Side-chain swaps in a minibinder against Arabidopsis CLPT2

The site addressed here mixes exposed aromatic and aliphatic side chains with lysines, glutamates and loop backbone. A binder must cover the nonpolar surface without leaving the polar groups beside it deprived of both water and partners. The target is the chloroplastic ATP-dependent Clp protease ATP-binding subunit CLPT2 of Arabidopsis thaliana, and the binder is a 68-residue protein with three helices. All structures and binding effects described here are computed predictions, not experimental measurements.

Target sequence: SLPTANPDLVVSDAKKPKWSWRAIKSFAMGELEARKLKYPNTGTEALLMGILIEGTSFTSKFLRANKIMLYKVREETVKLLGKADMYFFSPEHPPLTEDAQRALDSALDQNLKAGGIGEVMPAHILLGIWSEVESPGHKILATLGFTDEKSKELESFASESGFLDE

Starting binder sequence: DEDLTYEDFNKMSIEEKMKVLLEAAERYAKYFYGSDDKEEREEFLENVKKILEEYFAKNPDGEPEEEQ

Backbone model:
């Protein structure tokens, strides 16, 4: 017999999100930064740097308004993960770490919870990074003063109707 | 050195920037659409291409200034 579309089952398939151009660029810049640092993977720290490198999103401005600057994040990244000469292999396109994959899955889940109407944006990526409490991106944010309260502020902005992360 | 940086990216032509972004999106789509569904991946990438074409059409002389 033919499979019958079930509204509940189709909801998960029908909710494939669109990505904002800022989120696309932020990811690409993060991958480039991991490559520049010669790391074996693109981790949550790379995604965080990518958001700041892209630099035009509300999310990047929110981070800088809270004194979380690209140069500080780079310094903390090297302190936490080391320099290139500590790694045996660094591919041209370093694959995502498991925590980075989960952070991006969290960004998608936030879009789906909002009904899948909007785009996945840098704010969703940052909230996903924060949720990965053992990941380097979370640790760097925490070291630089990011808190659950700041995460809730960003989430509040991201939940507003018509938020474009501009 | 041969490392691509965001400074190198900013100097690229729009065509080159599109290529970098689309190739990154292709690698990214594989992490989200699982089981290698070719049609879904192709549809996602076409949507990304349309989004980027619209963005660069509105910014033909370059991207907005990045804040550091």
């Amino acid at each position: 017999s033919l499979p019958t579309a079930n509204p509940d089952l189709v909801v998960s398939d029908a909710k494939k999100p669109k990505w904002s151009w800022r989120a696309i660029k932020s990811f690409a810049m993060g991958e480039l930064e991991a490559r520049k640092l010669k790391y074996p993977n693109t981790g949550t720290e790379a995604l965080l740097m990518g958001i700041l490198i892209e630099g035009t999103s509300f999310t990047s401005k929110f981070l800088r308004a809270n004194k979380i600057m690209l140069y500080k994040v780079r310094e903390e990244t090297v302190k936490l993960l080391g320099k290139a000469d500590m790694y045996f292999f660094s591919p041209e396109h370093p694959p995502l770490t498991e925590d980075a994959q989960r952070a991006l899955d969290s960004a998608l889940d936030q879009n789906l919870k909002a009904g899948g109407i909007g785009e996945v944006m840098p704010a969703h990526i940052l909230l996903g990074i924060w949720s990965e409490v053992e990941s380097p991106g979370h640790k760097i944010l925490a070291t630089l003063g990011f808190t659950d309260e700041k995460s809730k502020e960003l989430e509040s902005f991201a939940s507003e109707s018509g938020f474009l992360d501009e | 050195d041969e490392d691509l940086t965001y400074e190198d990216f900013n100097k690229m032509s729009i065509e080159e920037k599109m290529k970098v972004l689309l190739e990154a999106a292709e690698r990214y789509a594989k992490y989200f659409y699982g089981s290698d569904d070719k049609e879904e991946r192709e549809e996602f990438l076409e949507n990304v291409k349309k989004i980027l074409e619209e963005y660069f059409a509105k910014n033909p002389d370059g991207e907005p200034e990045e804040e550091q």

Each variant is made from, and compared with, the template, meaning the best design so far. Swaps always refer to the binder.

1. p.Tyr55Met leaves the prediction essentially unchanged. In helix 3, either side chain rests against target Trp21, although the binder shifts and its Phe32 loses contact with target Leu104. A flexible nonpolar chain appears able to stand in for the ring here. The starting design remains the template.

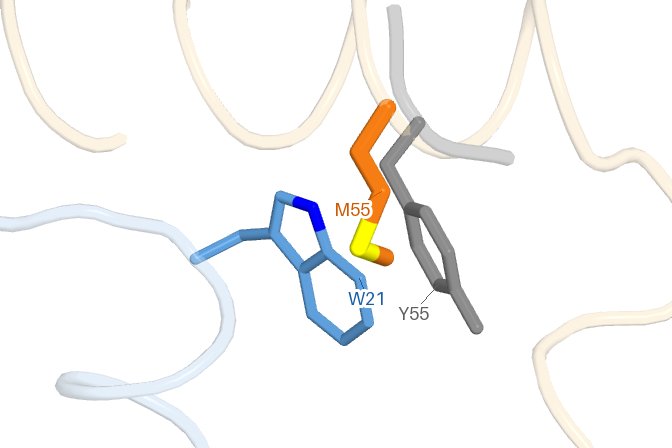
The p.Tyr55Met swap is shown beside target Trp21, with the old side chain gray, the new one orange and the target blue. Here and below, any dashes link polar atoms that lie close in one sampled model; some don't hold up in repeat predictions, and the text doesn't count them.

2. p.Tyr28Leu/p.Tyr31Leu/p.Glu63Asp outperforms the template in silico by a wide margin and replaces it. In helix 2, position 28 keeps target Phe27 and exchanges Leu104 for Trp19. Position 31 still meets target Leu96 but gives up a hydrogen bond to its backbone, while loop residue Asp63 only grazes target Thr56. Leucines may fit this nonpolar surface better than the larger tyrosines, but no single swap can be credited.

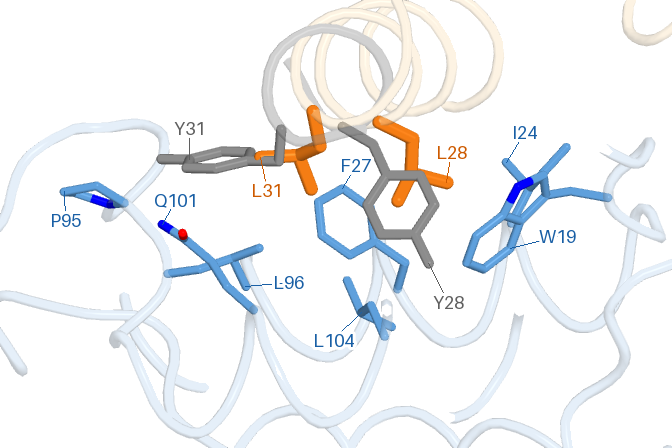
The p.Tyr28Leu/p.Tyr31Leu swaps are shown with target Trp19, Phe27, Leu96 and Leu104.

3. p.Ile51Gln comes out ahead in the prediction and is carried forward. Isoleucine at this helix 3 position simply lies against target Trp21. Glutamine retains that contact, adds Ser20, and forms hydrogen bonds to Glu119 and the backbone of Trp19 and Trp21. The gain probably arises because its amide, both donor and acceptor, satisfies polar groups that a hydrocarbon cannot.

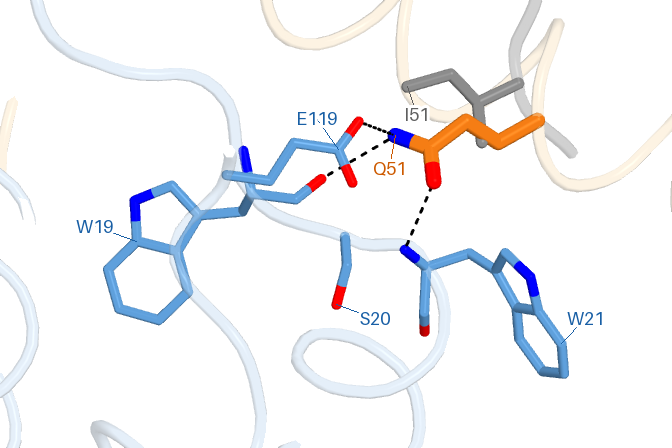
The p.Ile51Gln swap is shown with target Trp19, Ser20, Trp21 and Glu119.

4. For p.Ala25Phe/p.Tyr55Ile, the predicted effect is strongly negative, and the template stands. Phe25 in helix 2 reaches target Trp19 as well as Ile24, which alanine already touches, and Ile55 stays on target Trp21. The binder moves, parting its Leu21 from target Lys25. A bulky ring at a close approach may push helix 2 out of place, although the branched residue at 55 could also contribute.

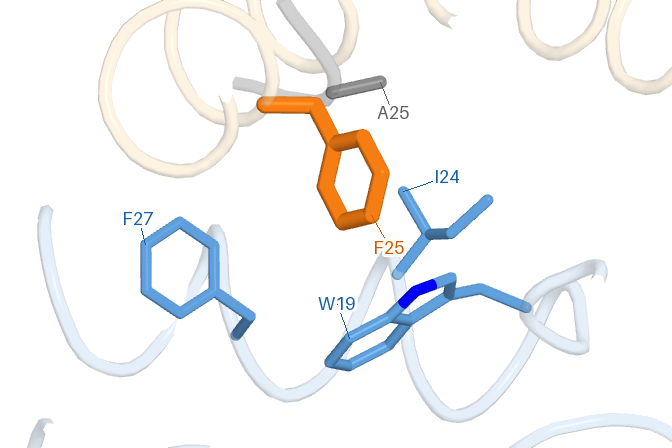
The p.Ala25Phe swap is shown with target Trp19, Ile24 and Phe27.

5. p.Thr5Glu/p.Phe32Val/p.Asn47Ser comes out level in the prediction and is not retained. Val32 in helix 2 keeps target Trp19 but falls short of Leu104 and Leu108. Ser47 in helix 3 meets target Lys18 as asparagine does, and loop position 5 remains marginal. The extra reach of phenylalanine seems dispensable, unless the other swaps offset its loss.

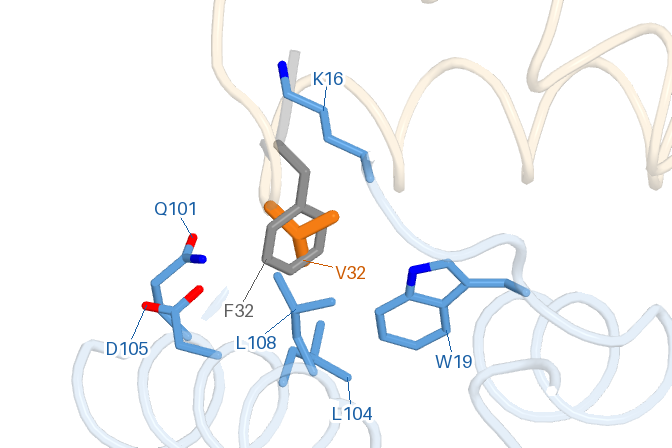
The p.Phe32Val swap is shown with target Trp19, Leu104 and Leu108.

6. p.Asn47Lys underperforms in silico and is dropped. Asparagine lies against target Lys18, whereas lysine forms a salt bridge with target Asp13 but brings its own positive charge near Lys18. The binder shifts, and its Gln51 loses the hydrogen bond to the target Trp19 backbone. Repulsion and displacement plausibly outweigh the new ion pair.

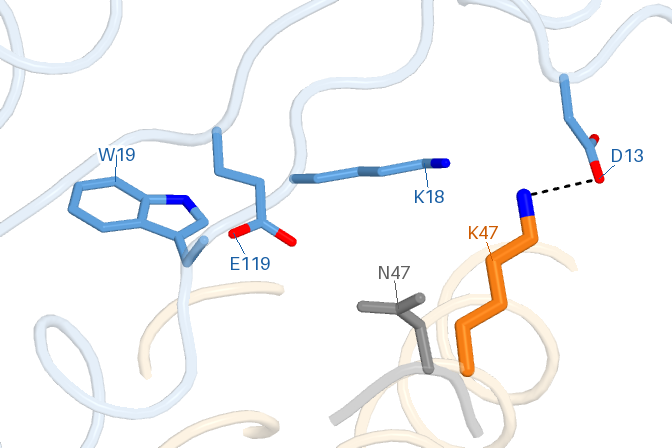
The p.Asn47Lys swap is shown with target Asp13 and Lys18.

7. p.Phe9Tyr/p.Phe44Tyr comes out behind in the prediction, so both phenylalanines stay. Position 9 in helix 1 keeps target Lys25 and Met29. Tyr44 in helix 3 remains on target Trp19, adding a hydrogen bond to its backbone and a contact with Lys18, while the binder settles differently. Either hydroxyl might cost more to remove from water than it repays, but their effects are not separated.

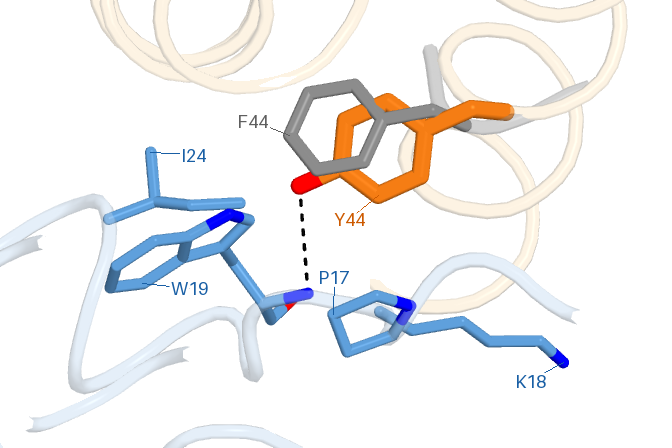
The p.Phe44Tyr swap is shown with target Lys18 and Trp19.

8. The predicted effect of p.Phe32Ile/p.Gln51Ser is negative, and the template is unchanged. Ile32 preserves the contacts of phenylalanine with target Trp19, Leu104 and Leu108. Ser51 only brushes target Trp21 and makes none of glutamine's hydrogen bonds. Given variant 3, the likelier cause is that serine, though polar, is too short to reach the target backbone.

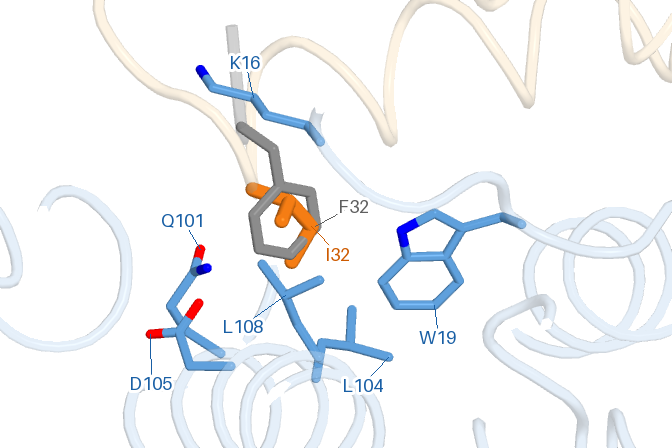
The p.Phe32Ile swap is shown with target Trp19, Leu104 and Leu108.

9. p.Phe32Val/p.Ser35Thr comes out slightly ahead in the prediction and becomes the template. Val32 again keeps only target Trp19, and loop position 35 has no stable target contact before or after. Nearby, binder Leu31 gains target Phe27 and a backbone hydrogen bond to Gln101, and binder Tyr33 bonds to the backbone of target Pro17. These gains also accompany Ile32 in variant 8, so removing the ring may help its neighbours settle.

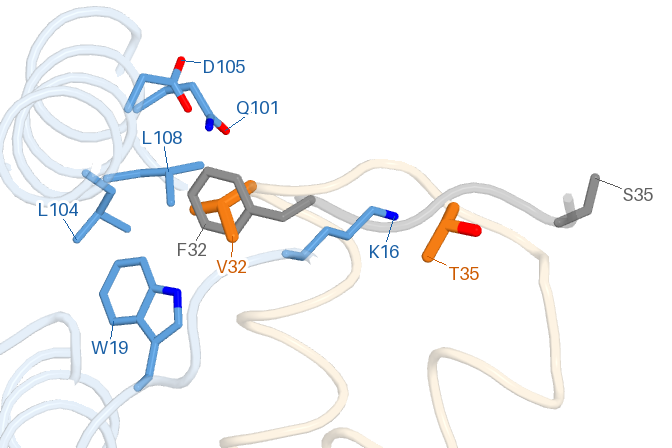
The p.Phe32Val/p.Ser35Thr swaps are shown with target Trp19, Gln101, Leu104 and Leu108.

10. p.Ala29Phe has a roughly neutral predicted effect, and the template stays as it is. Alanine at this helix 2 position makes no lasting target contact, while phenylalanine lies against target Lys16. Contacts at the binder's N-terminus also rearrange. A ring can cover the aliphatic part of a lysine, but here that brings no evident advantage.

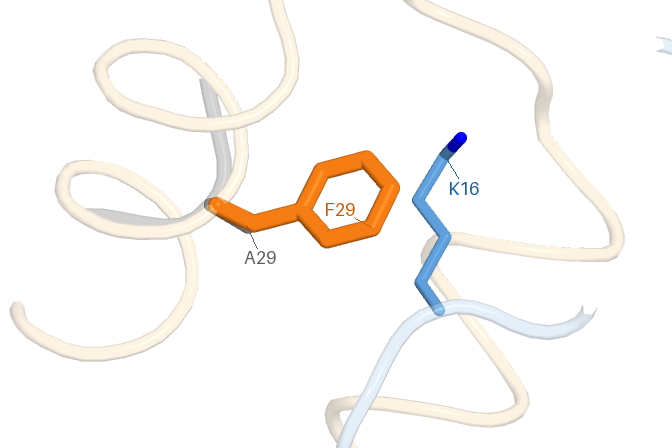
The p.Ala29Phe swap is shown with target Lys16.

11. p.Thr35Tyr/p.Phe44Met/p.Asn47His roughly matches the template in silico and is not adopted. Met44 keeps target Trp19 and trades Ile24 for Lys18. His47 stays on target Lys18 and adds a hydrogen bond to Glu119, while Tyr35 finds no steady partner. The binder shifts, and the helix 3 swaps appear tolerated, though opposing effects could cancel.

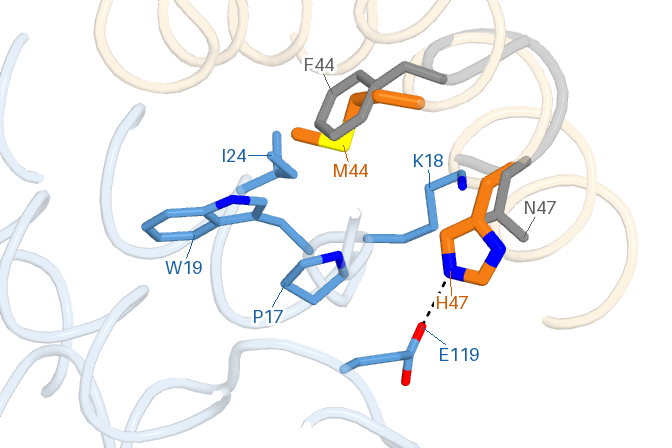
The p.Phe44Met/p.Asn47His swaps are shown with target Lys18, Trp19, Ile24 and Glu119.

12. p.Phe9Tyr/p.Tyr33Gln/p.Gln51Glu underperforms in silico and is set aside. In helix 2, Tyr33 lies against target Lys16, Pro17, Trp19 and Leu108; glutamine offers hydrogen bonds but loses that packing. Glu51 loses the bond to the target Trp19 backbone and places a negative charge near Glu119. Tyr9 keeps the existing contacts. Lost packing and charge repulsion are both credible causes, and neither is isolated.

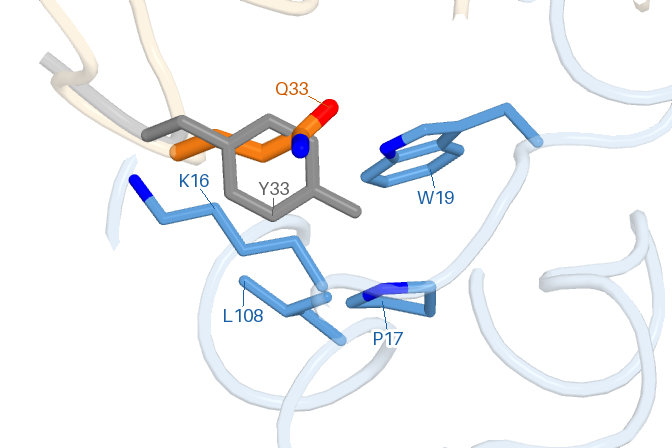
The p.Tyr33Gln swap is shown with target Lys16, Pro17, Trp19 and Leu108.

13. With p.Phe9Tyr/p.Ala24Leu, the predicted effect is negative, and neither swap is kept. Leu24 in helix 2 retains target Ala28 but leaves Phe27 for Glu31 and Leu32, and binder Arg27 loses its hydrogen bond to target His93. Tyr9 adds target Leu32. Leucine may crowd a spot suited to alanine, yet every variant containing Tyr9 falls behind, so that swap is also suspect.

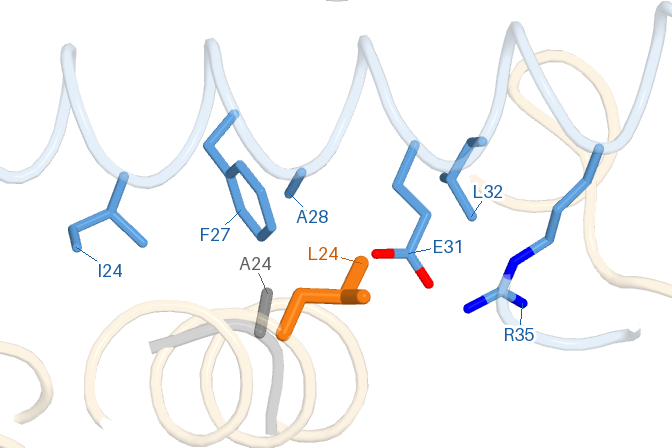
The p.Ala24Leu swap is shown with target Phe27, Ala28, Glu31 and Leu32.

14. p.Val32Phe comes out about even in the prediction, so valine stays. The restored ring extends beyond target Trp19 to Leu104, Asp105 and Leu108, and the residue's backbone bonds to Lys16, but binder Leu31 loses target Phe27. This isolated reversal suggests that size matters little at position 32, and it cautions against crediting valine for the small gain in variant 9.

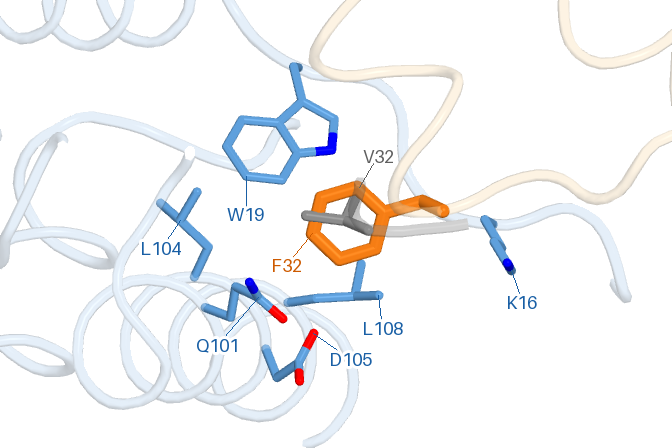
The p.Val32Phe swap is shown with target Trp19, Leu104, Asp105 and Leu108.

15. p.Tyr33Lys/p.Asn47Gln comes out behind in the prediction and is discarded. Lys33 retains only target Lys16, losing tyrosine's other packing and its hydrogen bonds to Pro17 and Trp19. Gln47 stays on target Lys18 and adds a hydrogen bond to it. Position 33 is the more probable source of the decline, since a flexible cation is a poor substitute for a ring beside this lysine-rich loop.

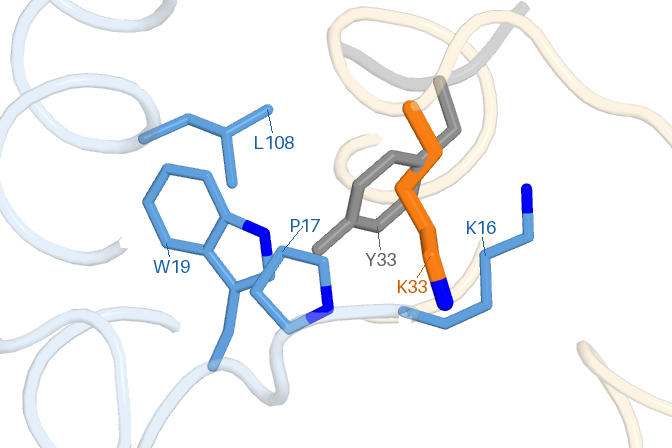
The p.Tyr33Lys swap is shown with target Lys16, Pro17, Trp19 and Leu108.

16. p.Tyr33Phe/p.Asn47Glu underperforms in silico, leaving the template in place. Phe33 still touches target Trp19 and Leu108 but loses Lys16, Pro17 and tyrosine's hydrogen bonds. Glu47 adds a salt bridge with target Lys18. The result suggests that the tyrosine hydroxyl matters as well as the ring, although a cost from glutamate cannot be excluded.

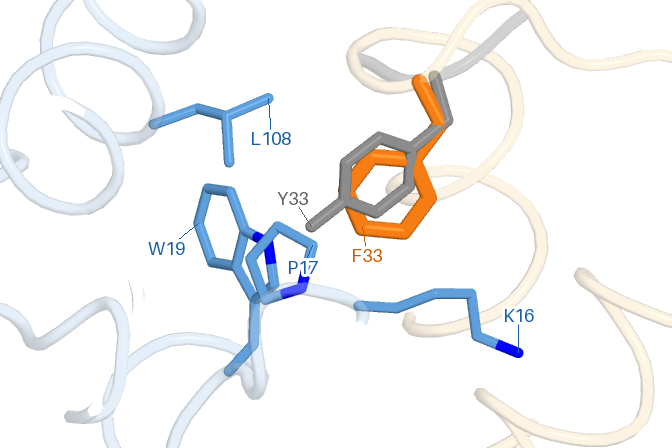
The p.Tyr33Phe swap is shown with target Lys16, Pro17, Trp19 and Leu108.

17. For p.Ala29Phe/p.Phe56Tyr, the predicted effect is positive, and this variant becomes the template. Phe29 again meets target Lys16, while position 56 in helix 3 has no persistent target contact with either ring. Elsewhere, binder Tyr6 gains a hydrogen bond to target Lys25, and binder Glu66 pairs with target Arg74. Because Phe29 alone is neutral in variant 10, Tyr56 or the combination seems responsible, but the local contacts do not explain how.

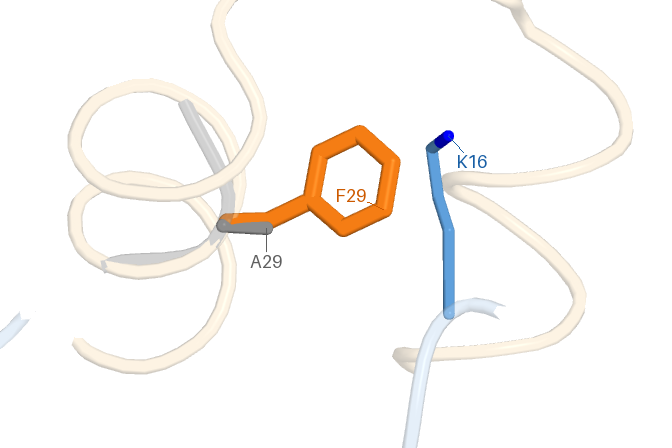
The p.Ala29Phe swap is shown beside target Lys16.

18. p.Leu28Arg/p.Gly62Asp comes out far behind in the prediction and is not kept. Arg28 touches the same target residues as leucine, namely Trp19, Ile24 and Phe27, and loop position 62 loses a glancing contact with target Thr56. Placing a charge on this nonpolar patch is the likely penalty, though replacing a flexible glycine may add to it.

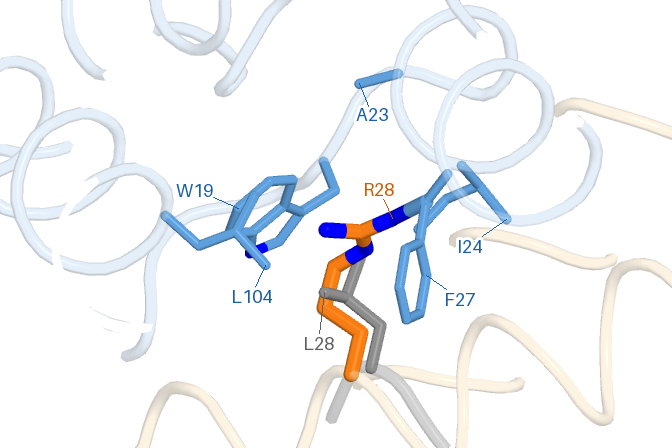
The p.Leu28Arg swap is shown with target Trp19, Ile24 and Phe27.

The best design overall is variant 17, which differs from the start by p.Tyr28Leu/p.Ala29Phe/p.Tyr31Leu/p.Phe32Val/p.Ser35Thr/p.Ile51Gln/p.Phe56Tyr/p.Glu63Asp. It far outperforms the starting design in silico, and its interface is predicted with confidence.

Final binder sequence: DEDLTYEDFNKMSIEEKMKVLLEAAERLFKLVYGTDDKEEREEFLENVKKQLEEYYAKNPDGDPEEEQ

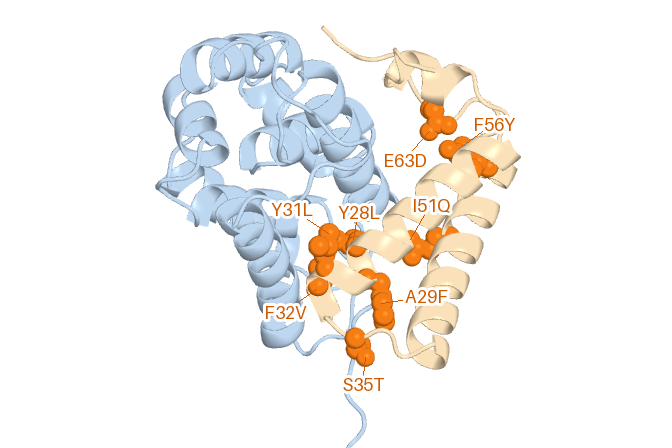
The whole final complex is shown with the target pale blue, the binder pale orange and side chains that differ from the start as orange spheres.

The predictions favor a binder whose helix 2 presents a compact nonpolar face to target Trp19, Ile24, Phe27 and Leu96, with leucines at binder positions 28 and 31 and alanines at 24 and 25. Beside that face, they favor neutral side chains able to hydrogen bond to the target backbone. Gln51, which reaches target Trp19 and Trp21, has the support of an isolated swap. The case for Tyr33, which combines packing with bonds to target Pro17 and Trp19, rests on combined swaps. Positions 32, 44 and 55 accept more than one nonpolar side chain, and position 47 appears to tolerate neutral polar ones.

The predictions disfavor lysine at 47, next to target Lys18. With less certainty, because the swaps come in groups, they also disfavor a charge at 28, bulk at 24 or 25, tyrosine at 9, replacement of Tyr33, and a short or acidic residue at 51. An added contact or salt bridge is not enough to improve predicted binding, and is best judged by what it displaces.